Designing a nanobody against pyruvate kinase

The target is pyruvate kinase from Gammaproteobacteria, possibly a single domain of it: RRDLAFGLELGVDWVALSFVQRPEDIDEARGLIGDKAFLMAKIEKPSAVSAIEAIAERADAILVARGDLGVEVPAESVPGIQKRIVQVCRQLGKPVVVAT

The starting nanobody, numbered sequentially like the target: DVQLVESGGGLVNPGGSLRLSCAASGRTFSISSMGWFRQAPGKEREFVVAIAWNGFTFDAVSLEGRFTISRDNAKNTVYLQINSLRPEDTAVYYCASDLLGAGVITNDPSDYDYWGQGTLVTVSS

Here is the predicted structure of the unmutated complex.
Amino acid sequence: RRDLAFGLELGVDWVALSFVQRPEDIDEARGLIGDKAFLMAKIEKPSAVSAIEAIAERADAILVARGDLGVEVPAESVPGIQKRIVQVCRQLGKPVVVAT
Amino acid sequence: DVQLVESGGGLVNPGGSLRLSCAASGRTFSISSMGWFRQAPGKEREFVVAIAWNGFTFDAVSLEGRFTISRDNAKNTVYLQINSLRPEDTAVYYCASDLLGAGVITNDPSDYDYWGQGTLVTVSS
Repeated sequence: RRDLAFGLELGVDWVALSFVQRPEDIDEARGLIGDKAFLMAKIEKPSAVSAIEAIAERADAILVARGDLGVEVPAESVPGIQKRIVQVCRQLGKPVVVAT
Repeated sequence: DVQLVESGGGLVNPGGSLRLSCAASGRTFSISSMGWFRQAPGKEREFVVAIAWNGFTFDAVSLEGRFTISRDNAKNTVYLQINSLRPEDTAVYYCASDLLGAGVITNDPSDYDYWGQGTLVTVSS
């Protein structure tokens, strides 16, 4: 899993937030973190996929958790979901990491 | 390899405070991210708070700052201060470590490599 190493800036603190479902989950975590660390949202829940644009706007980076996502949705739909997430992140200028 | 041993659990009255310790041994503690998790009977392991190697901390929003982590690298020890204890805080508390982080804290128990055996905290009702 860590061999899919984040292309993240070293020397800066990051919070990798799992179990994200709604954009408000990002807002809550940001309230605790402030500007002291970057926030990466792990996308593993169907509700997060539905709200990906709003989540990606709020987060500093996105992690596509393919393994966990495959448990929540049919495995054949994961590649399409991944493509949409990557496209949204590209449009917003946000780093995206895909993890298995 | 890292070995983690929690201590300081016990029976506490509601509204009380308790300080848990996690003694680490083995590989380099000072470069690890450390976390506290808890598991109530019949429930999944829940994130409480974590601390990065450089002292940056992140705690669970739902716990409203009642849980404070600190570390003493000279003693290879992490502490969890629990204030305003409530009956719903009754759980086994686990210390966890992630040695391969690049300054990343995570609230996902699957991202932690090493775990202690846990210490029981019981808040009387």

Every structure and every verdict on binding here is a prediction from a modeled interface, not a measurement.

1. The first mutant carries A102P and D111E in the binder's CDR3. The starting design has no reliable pose, so neither original residue has known contacts. Were the binder to take on this pair, the predicted result would be improved binding, and it becomes the working design. Glu111 forms a salt bridge with target Lys42, while Pro102 makes no lasting contact. Glutamate's extra reach may help, as may proline's stiffening of the loop.

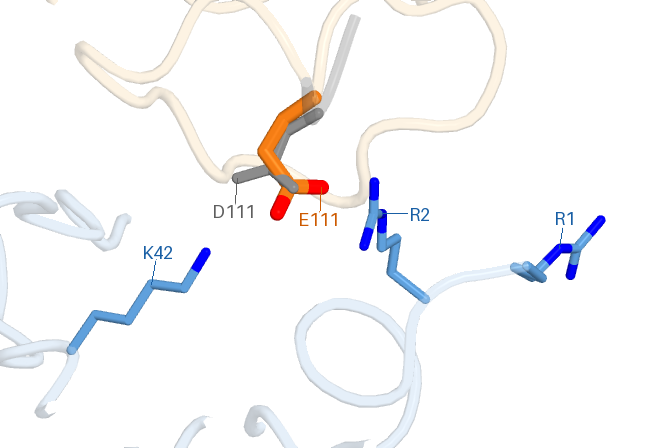
D111E near target Arg1, Arg2 and Lys42, with the old side chain gray, the new one orange and target residues blue. These views use one predicted model apiece and draw its polar contacts as dashes; the text follows the consensus of the predictions, so the two can differ.

2. Next come P102V and T106E. Binder Pro102 has no stable partner, whereas Thr106 rests on target Ala16 and hydrogen-bonds to its backbone. The modeled interface after these mutations is plausibly far less stable, and both are dropped. No convincing pose remains. A long, charged glutamate probably fits poorly where a small hydroxyl meets a strand, though removing the proline may also matter.

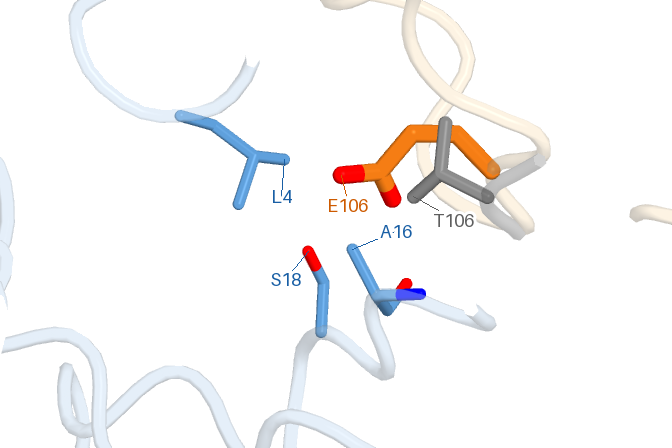
T106E, laid onto the earlier design's pose, with target Leu4, Ala16 and Ser18.

3. This mutant combines A52T in CDR2 with I105V in CDR3. Binder Ala52 makes no consistent contact; Ile105 lies against target Val15 and forms backbone-to-backbone hydrogen bonds with Trp14 and Ala16. Judged against the working design, the predicted hold is far firmer, and both mutations are kept. Thr52 now meets target Asp13, which loses its hydrogen bond to binder Asn54. Val105 preserves all of isoleucine's contacts. The added contact or a neater fit along the strand could explain the gain.

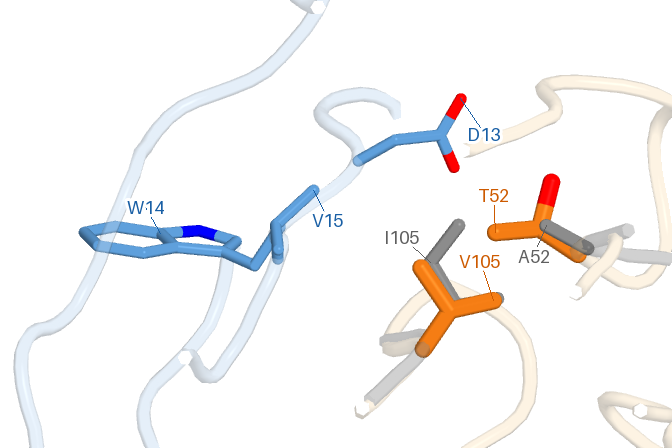
I105V and A52T with target Asp13, Trp14 and Val15.

4. Consider F56V with L99V. Binder Phe56, in CDR2, covers target Asp13, Val15, Lys36 and Ala37, while Leu99 grazes Arg1. The predicted binding outlook is negative, so the working design stands. Val56 reaches only target Asp13 and Lys36, and Val99 has no regular partner. Valine seems too small for the surface that the ring spans.

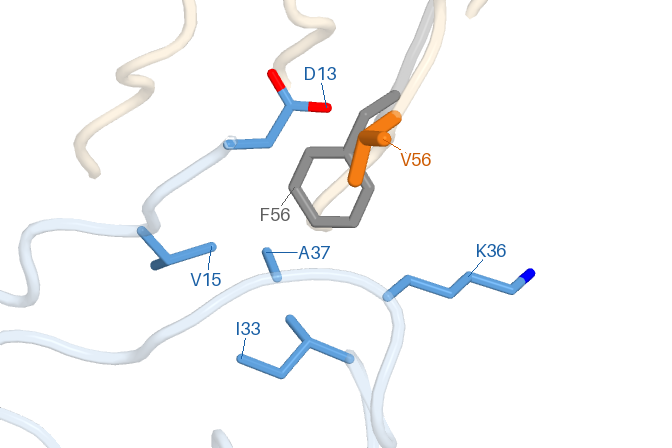
F56V with target Asp13, Val15, Ile33, Lys36 and Ala37.

5. Here the mutations are F58Y and T106I. Binder Phe58 sits in a hydrophobic patch formed by target Val15 and Leu17 on a strand and Ala29, Leu32 and Ile33 on a helix. Thr106 bonds to the backbone of target Ala16. The pair is expected to make a far worse binder and is discarded. The model finds no dependable pose. Isoleucine is branched like threonine but lacks its hydroxyl, a plausible cause, although this mutant alone cannot clear the tyrosine.

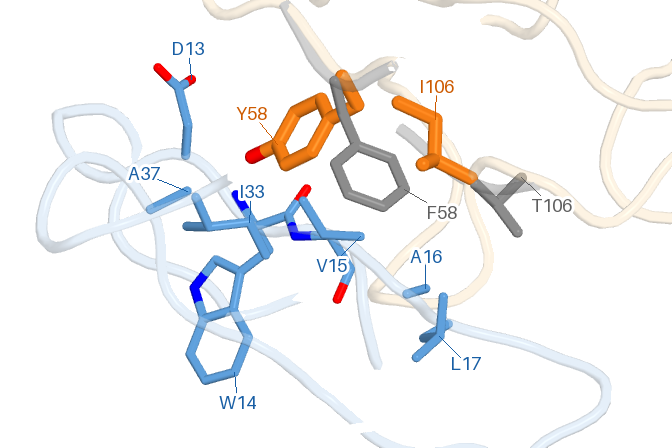
F58Y and T106I, laid onto the earlier design's pose, with target residues including Val15, Ala16, Leu17 and Ile33.

6. G103A and V105T alter the stretch of CDR3 that pairs with the target strand. Binder Gly103 bonds backbone to backbone with target Trp14; Val105 does so with Trp14 and Ala16 and also touches Val15. Adopting these mutations would bring a large predicted loss of binding, so neither is retained. The pose becomes uncertain. Alanine may crowd the pairing or restrict a conformation that glycine allows, and threonine puts a polar group beside a hydrophobic partner.

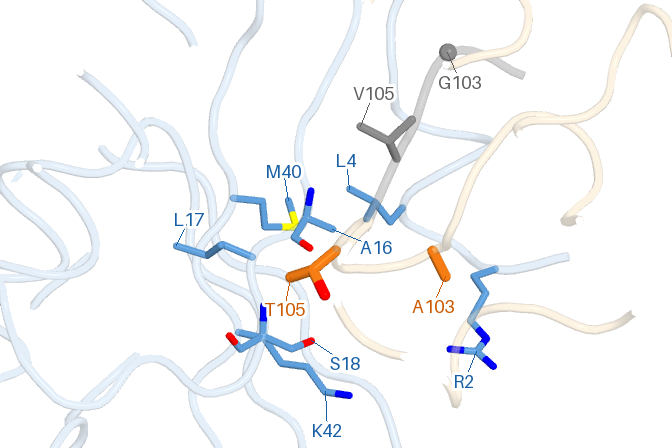
V105T and G103A, laid onto the earlier design's pose, with target residues including Leu4, Ala16, Leu17 and Ser18.

7. Now take D108E and E111V. Binder Asp108 hydrogen-bonds to target Ser18, lies against Phe19 and forms a salt bridge with Lys42, close to the like-charged Glu44. Glu111 bridges to target Arg2 and Lys42. The computed interface is plausibly much less stable afterward, and the mutant is set aside. Glu108 keeps aspartate's contacts but also approaches target Asp68, while Val111 holds on to nothing. Lost salt bridges are the likeliest cost, perhaps with added repulsion.

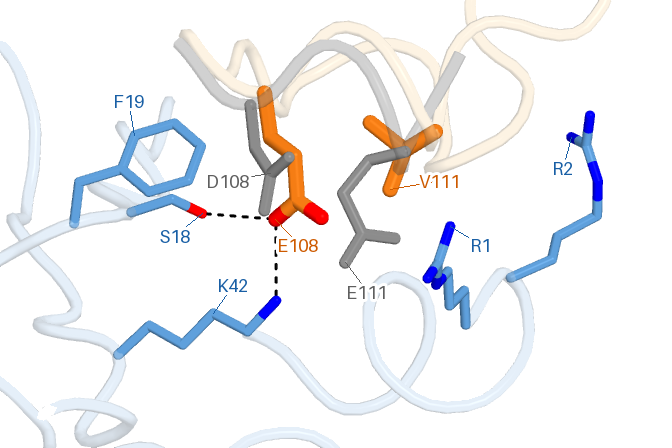
D108E and E111V with target Arg1, Arg2, Ser18, Phe19 and Lys42.

8. This mutant brings together W53R, F58Y and D98N. Binder Trp53 and Asp98 have no persistent target contacts, and Phe58 occupies the patch between strand and helix. Relative to the working design, the modeled hold is firmer, and all three are carried forward. Tyr58 touches the same residues as phenylalanine, and Arg53 and Asn98 stay out of contact. Elsewhere, binder Val61 leaves target Glu28, and Asp108 nears target Asp68. These contacts do not explain the gain. Tyrosine is evidently tolerated, however, which points to T106I as the trouble in mutant 5.

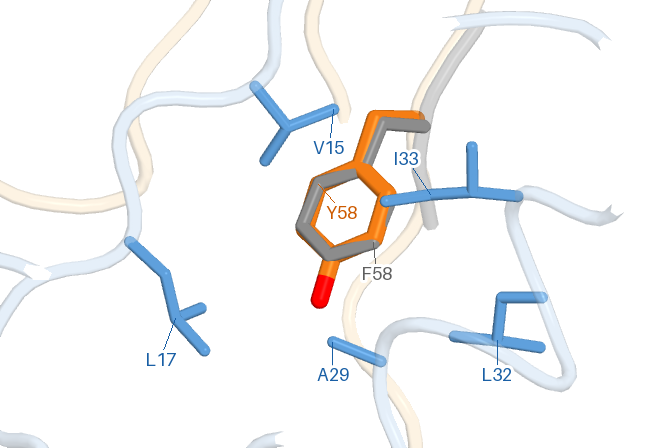
F58Y with target Val15, Leu17, Ala29, Leu32 and Ile33.

9. F56G and L100A shrink two side chains. Binder Phe56 spans target Asp13, Val15, Ile33, Lys36 and Ala37; Leu100 brushes Arg2, Leu4 and Ala5. The computed outlook for binding is strongly negative, and the working design is unchanged. Gly56 only skims target Asp13, and Ala100 only skims Asp3 and Ala5. Binder Asn54 regains its bond to target Asp13, but Pro109 loses target Phe19. As in mutant 4, giving up the ring's broad coverage is the probable cost.

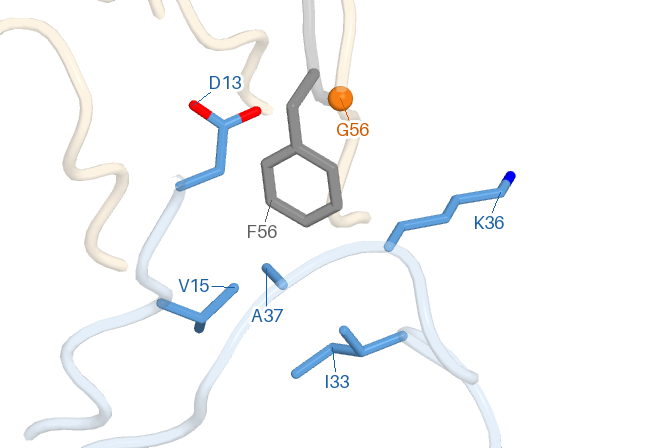
F56G with target Asp13, Val15, Ile33, Lys36 and Ala37.

10. Three CDR3 mutations follow: V104A, D108S and D113N. Binder Val104 touches target Leu8, Asp108 engages Ser18, Phe19 and Lys42, and Asp113 has no steady partner. Together they make for a much worse predicted binder and are not kept. Ala104 meets target Phe6 instead, Ser108 retains only Phe19, and Asn113 remains free. Binder Tyr58 also loses target Leu17, and Pro109 loses Phe19. Removing the charge at 108 relieves repulsion but sacrifices the salt bridge and the hydrogen bond, apparently a poor trade.

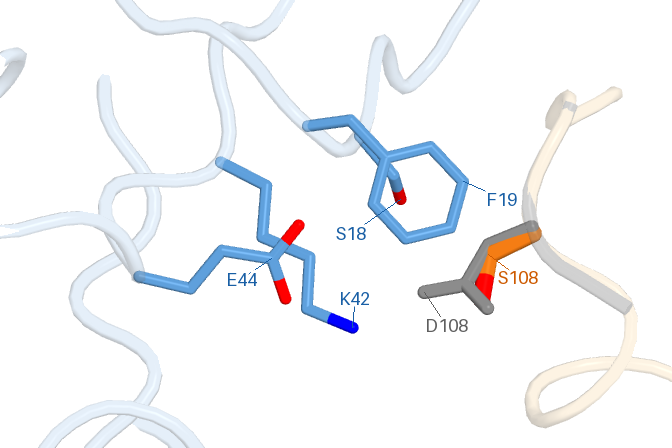
D108S with target Ser18, Phe19, Lys42 and Glu44.

11. The next pair is F56E and N107D. Binder Phe56 covers the surface around target Val15 and Ile33, while Asn107 lies against target Ser18 and bonds to its backbone. Were the binder to accept both, predicted binding would fall sharply, so both are dropped. No trustworthy pose emerges. Glu56 would put a negative charge on a largely nonpolar surface beside target Asp13, and Asp107 lacks asparagine's side-chain hydrogen-bond donor. Either could be responsible.

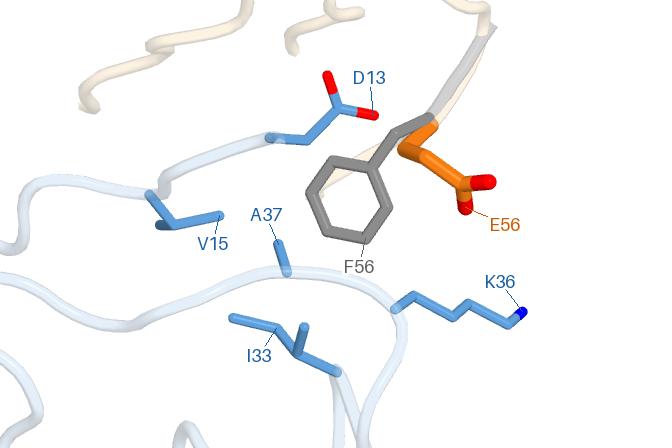
F56E with target Asp13, Val15, Ile33, Lys36 and Ala37.

12. This mutant carries Y58R, T106D and E111S. Binder Tyr58 fills the hydrophobic patch, Thr106 bonds to target Ala16, and Glu111 pairs with target Arg2 and Lys42. The resulting interface is predicted to be far less stable, and the working design stays. The model cannot place the binder with confidence. Each change has a plausible cost: a charge in a nonpolar patch, another against the strand backbone, and the removal of salt bridges.

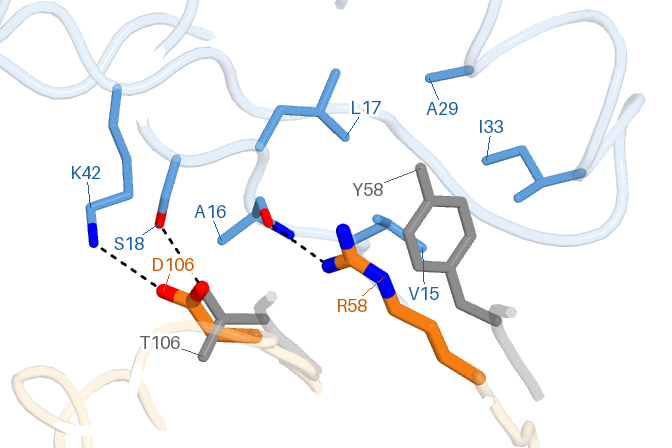
Y58R and T106D with target residues including Val15, Ala16, Leu17, Ala29 and Ile33.

13. N54G and D59E both lie in CDR2. Binder Asn54 has no lasting contact in the working design, and Asp59 just brushes target Leu32. By comparison, the mutant's hold is predicted to be firmer, and it becomes the working design. Contacts at the two positions are unchanged. Elsewhere, binder Val61 returns to target Glu28, Leu99 gains a backbone hydrogen bond to target Arg2, and Asp108 is no longer near target Asp68. The benefit may be indirect, through a small shift in how the binder sits.

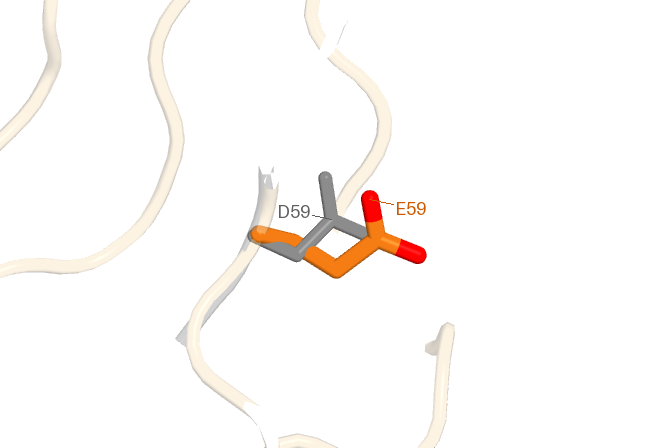
D59E, with no target residue close enough to be drawn.

14. Now consider D108V with S110Q. Binder Asp108 engages target Ser18, Phe19 and Lys42, and Ser110 makes a backbone hydrogen bond with target Arg1. The predicted outlook for binding is very unfavorable, and neither mutation is adopted. There is no longer a well-defined pose. Valine can supply neither aspartate's hydrogen bond nor its salt bridge, which may be enough, though the bulkier glutamine could contribute.

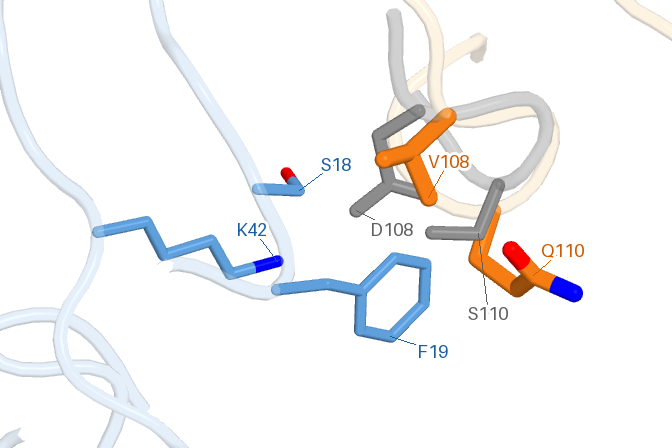
D108V and S110Q with target Ser18, Phe19 and Lys42.

15. F56G is paired here with E111D. Binder Phe56 covers its usual surface, and Glu111 now bridges to target Arg1 and Lys42. The model makes this a far worse binder, so the pair is rejected. No reliable pose is found. Besides losing the ring, the binder returns to the shorter acid of the starting design, which may not reach both positive partners.

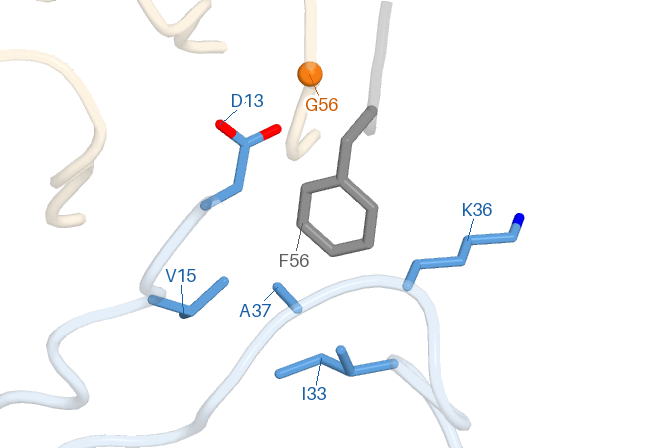
F56G with target Asp13, Val15, Ile33, Lys36 and Ala37.

16. This mutant combines L100V and D108L. Binder Leu100 rests against target Arg1, and Asp108 contacts Ser18, Phe19 and Lys42. Taking on both would mean a large loss of predicted binding, and the working design is retained. The binder has no settled pose. Leucine resembles aspartate in shape but has no charge or polar atoms in its side chain, suggesting that shape is not enough at 108, although L100V may share the blame.

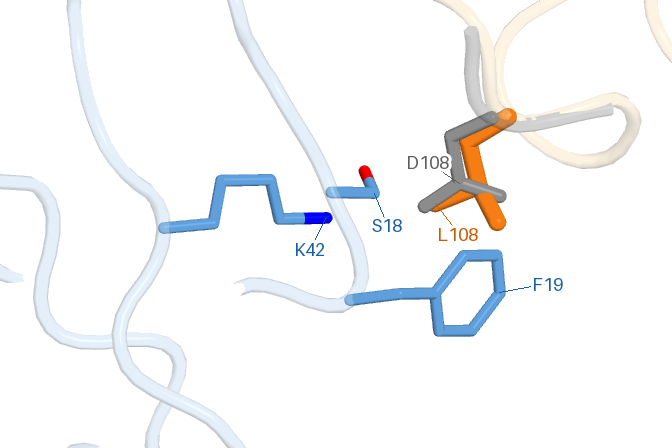
D108L with target Ser18, Phe19 and Lys42.

The best design overall is mutant 13, which has a confidently modeled interface and is predicted to bind far better than the start. It carries A52T, W53R, N54G, F58Y, D59E, D98N, A102P, I105V and D111E.

Its sequence is: DVQLVESGGGLVNPGGSLRLSCAASGRTFSISSMGWFRQAPGKEREFVVAITRGGFTYEAVSLEGRFTISRDNAKNTVYLQINSLRPEDTAVYYCASNLLGPGVVTNDPSEYDYWGQGTLVTVSS

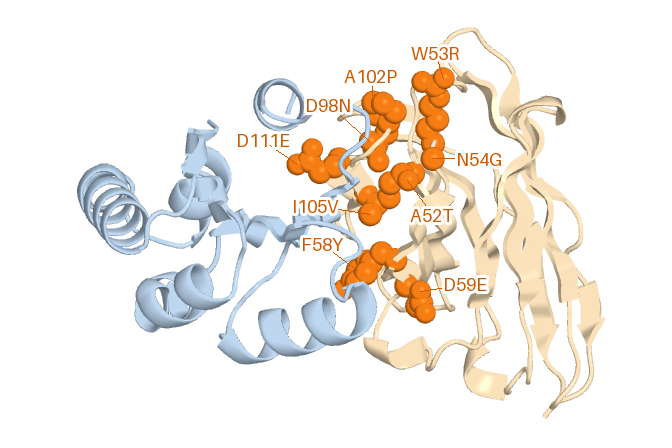
The final complex, with the target pale blue, the binder pale orange and side chains that differ from the start as orange spheres.

What does this target want from a binder? Because every mutant changes several residues, preferences at single positions are inferences. The predictions first favor a CDR3 that runs along target Trp14 to Ser18. Binder Gly103 and Val105 pair with the target backbone, Val104 touches target Leu8, and Thr106 and Asn107 add hydrogen bonds. This stretch seems to need glycine at 103, a compact hydrophobic side chain at 105, and small, neutral, polar ones at 106 and 107.

They also favor aromatic rings in CDR2: phenylalanine at 56, and tyrosine or phenylalanine at 58, over the hydrophobic surface around target Val15, Leu17 and Ile33. Binder Thr52 borders it with a hydrogen bond to target Asp13.

Finally, they favor well-placed acids. Binder Asp108 reaches target Ser18 and Lys42, Glu111 reaches Lys42 and Arg1, and Asp113 adds a further salt bridge to Arg1. The changes the predictions argue against are shrinking or charging the rings, replacing Thr106 with an acidic or hydrophobic residue, and neutralizing the acids at 108 and 111 or altering their length.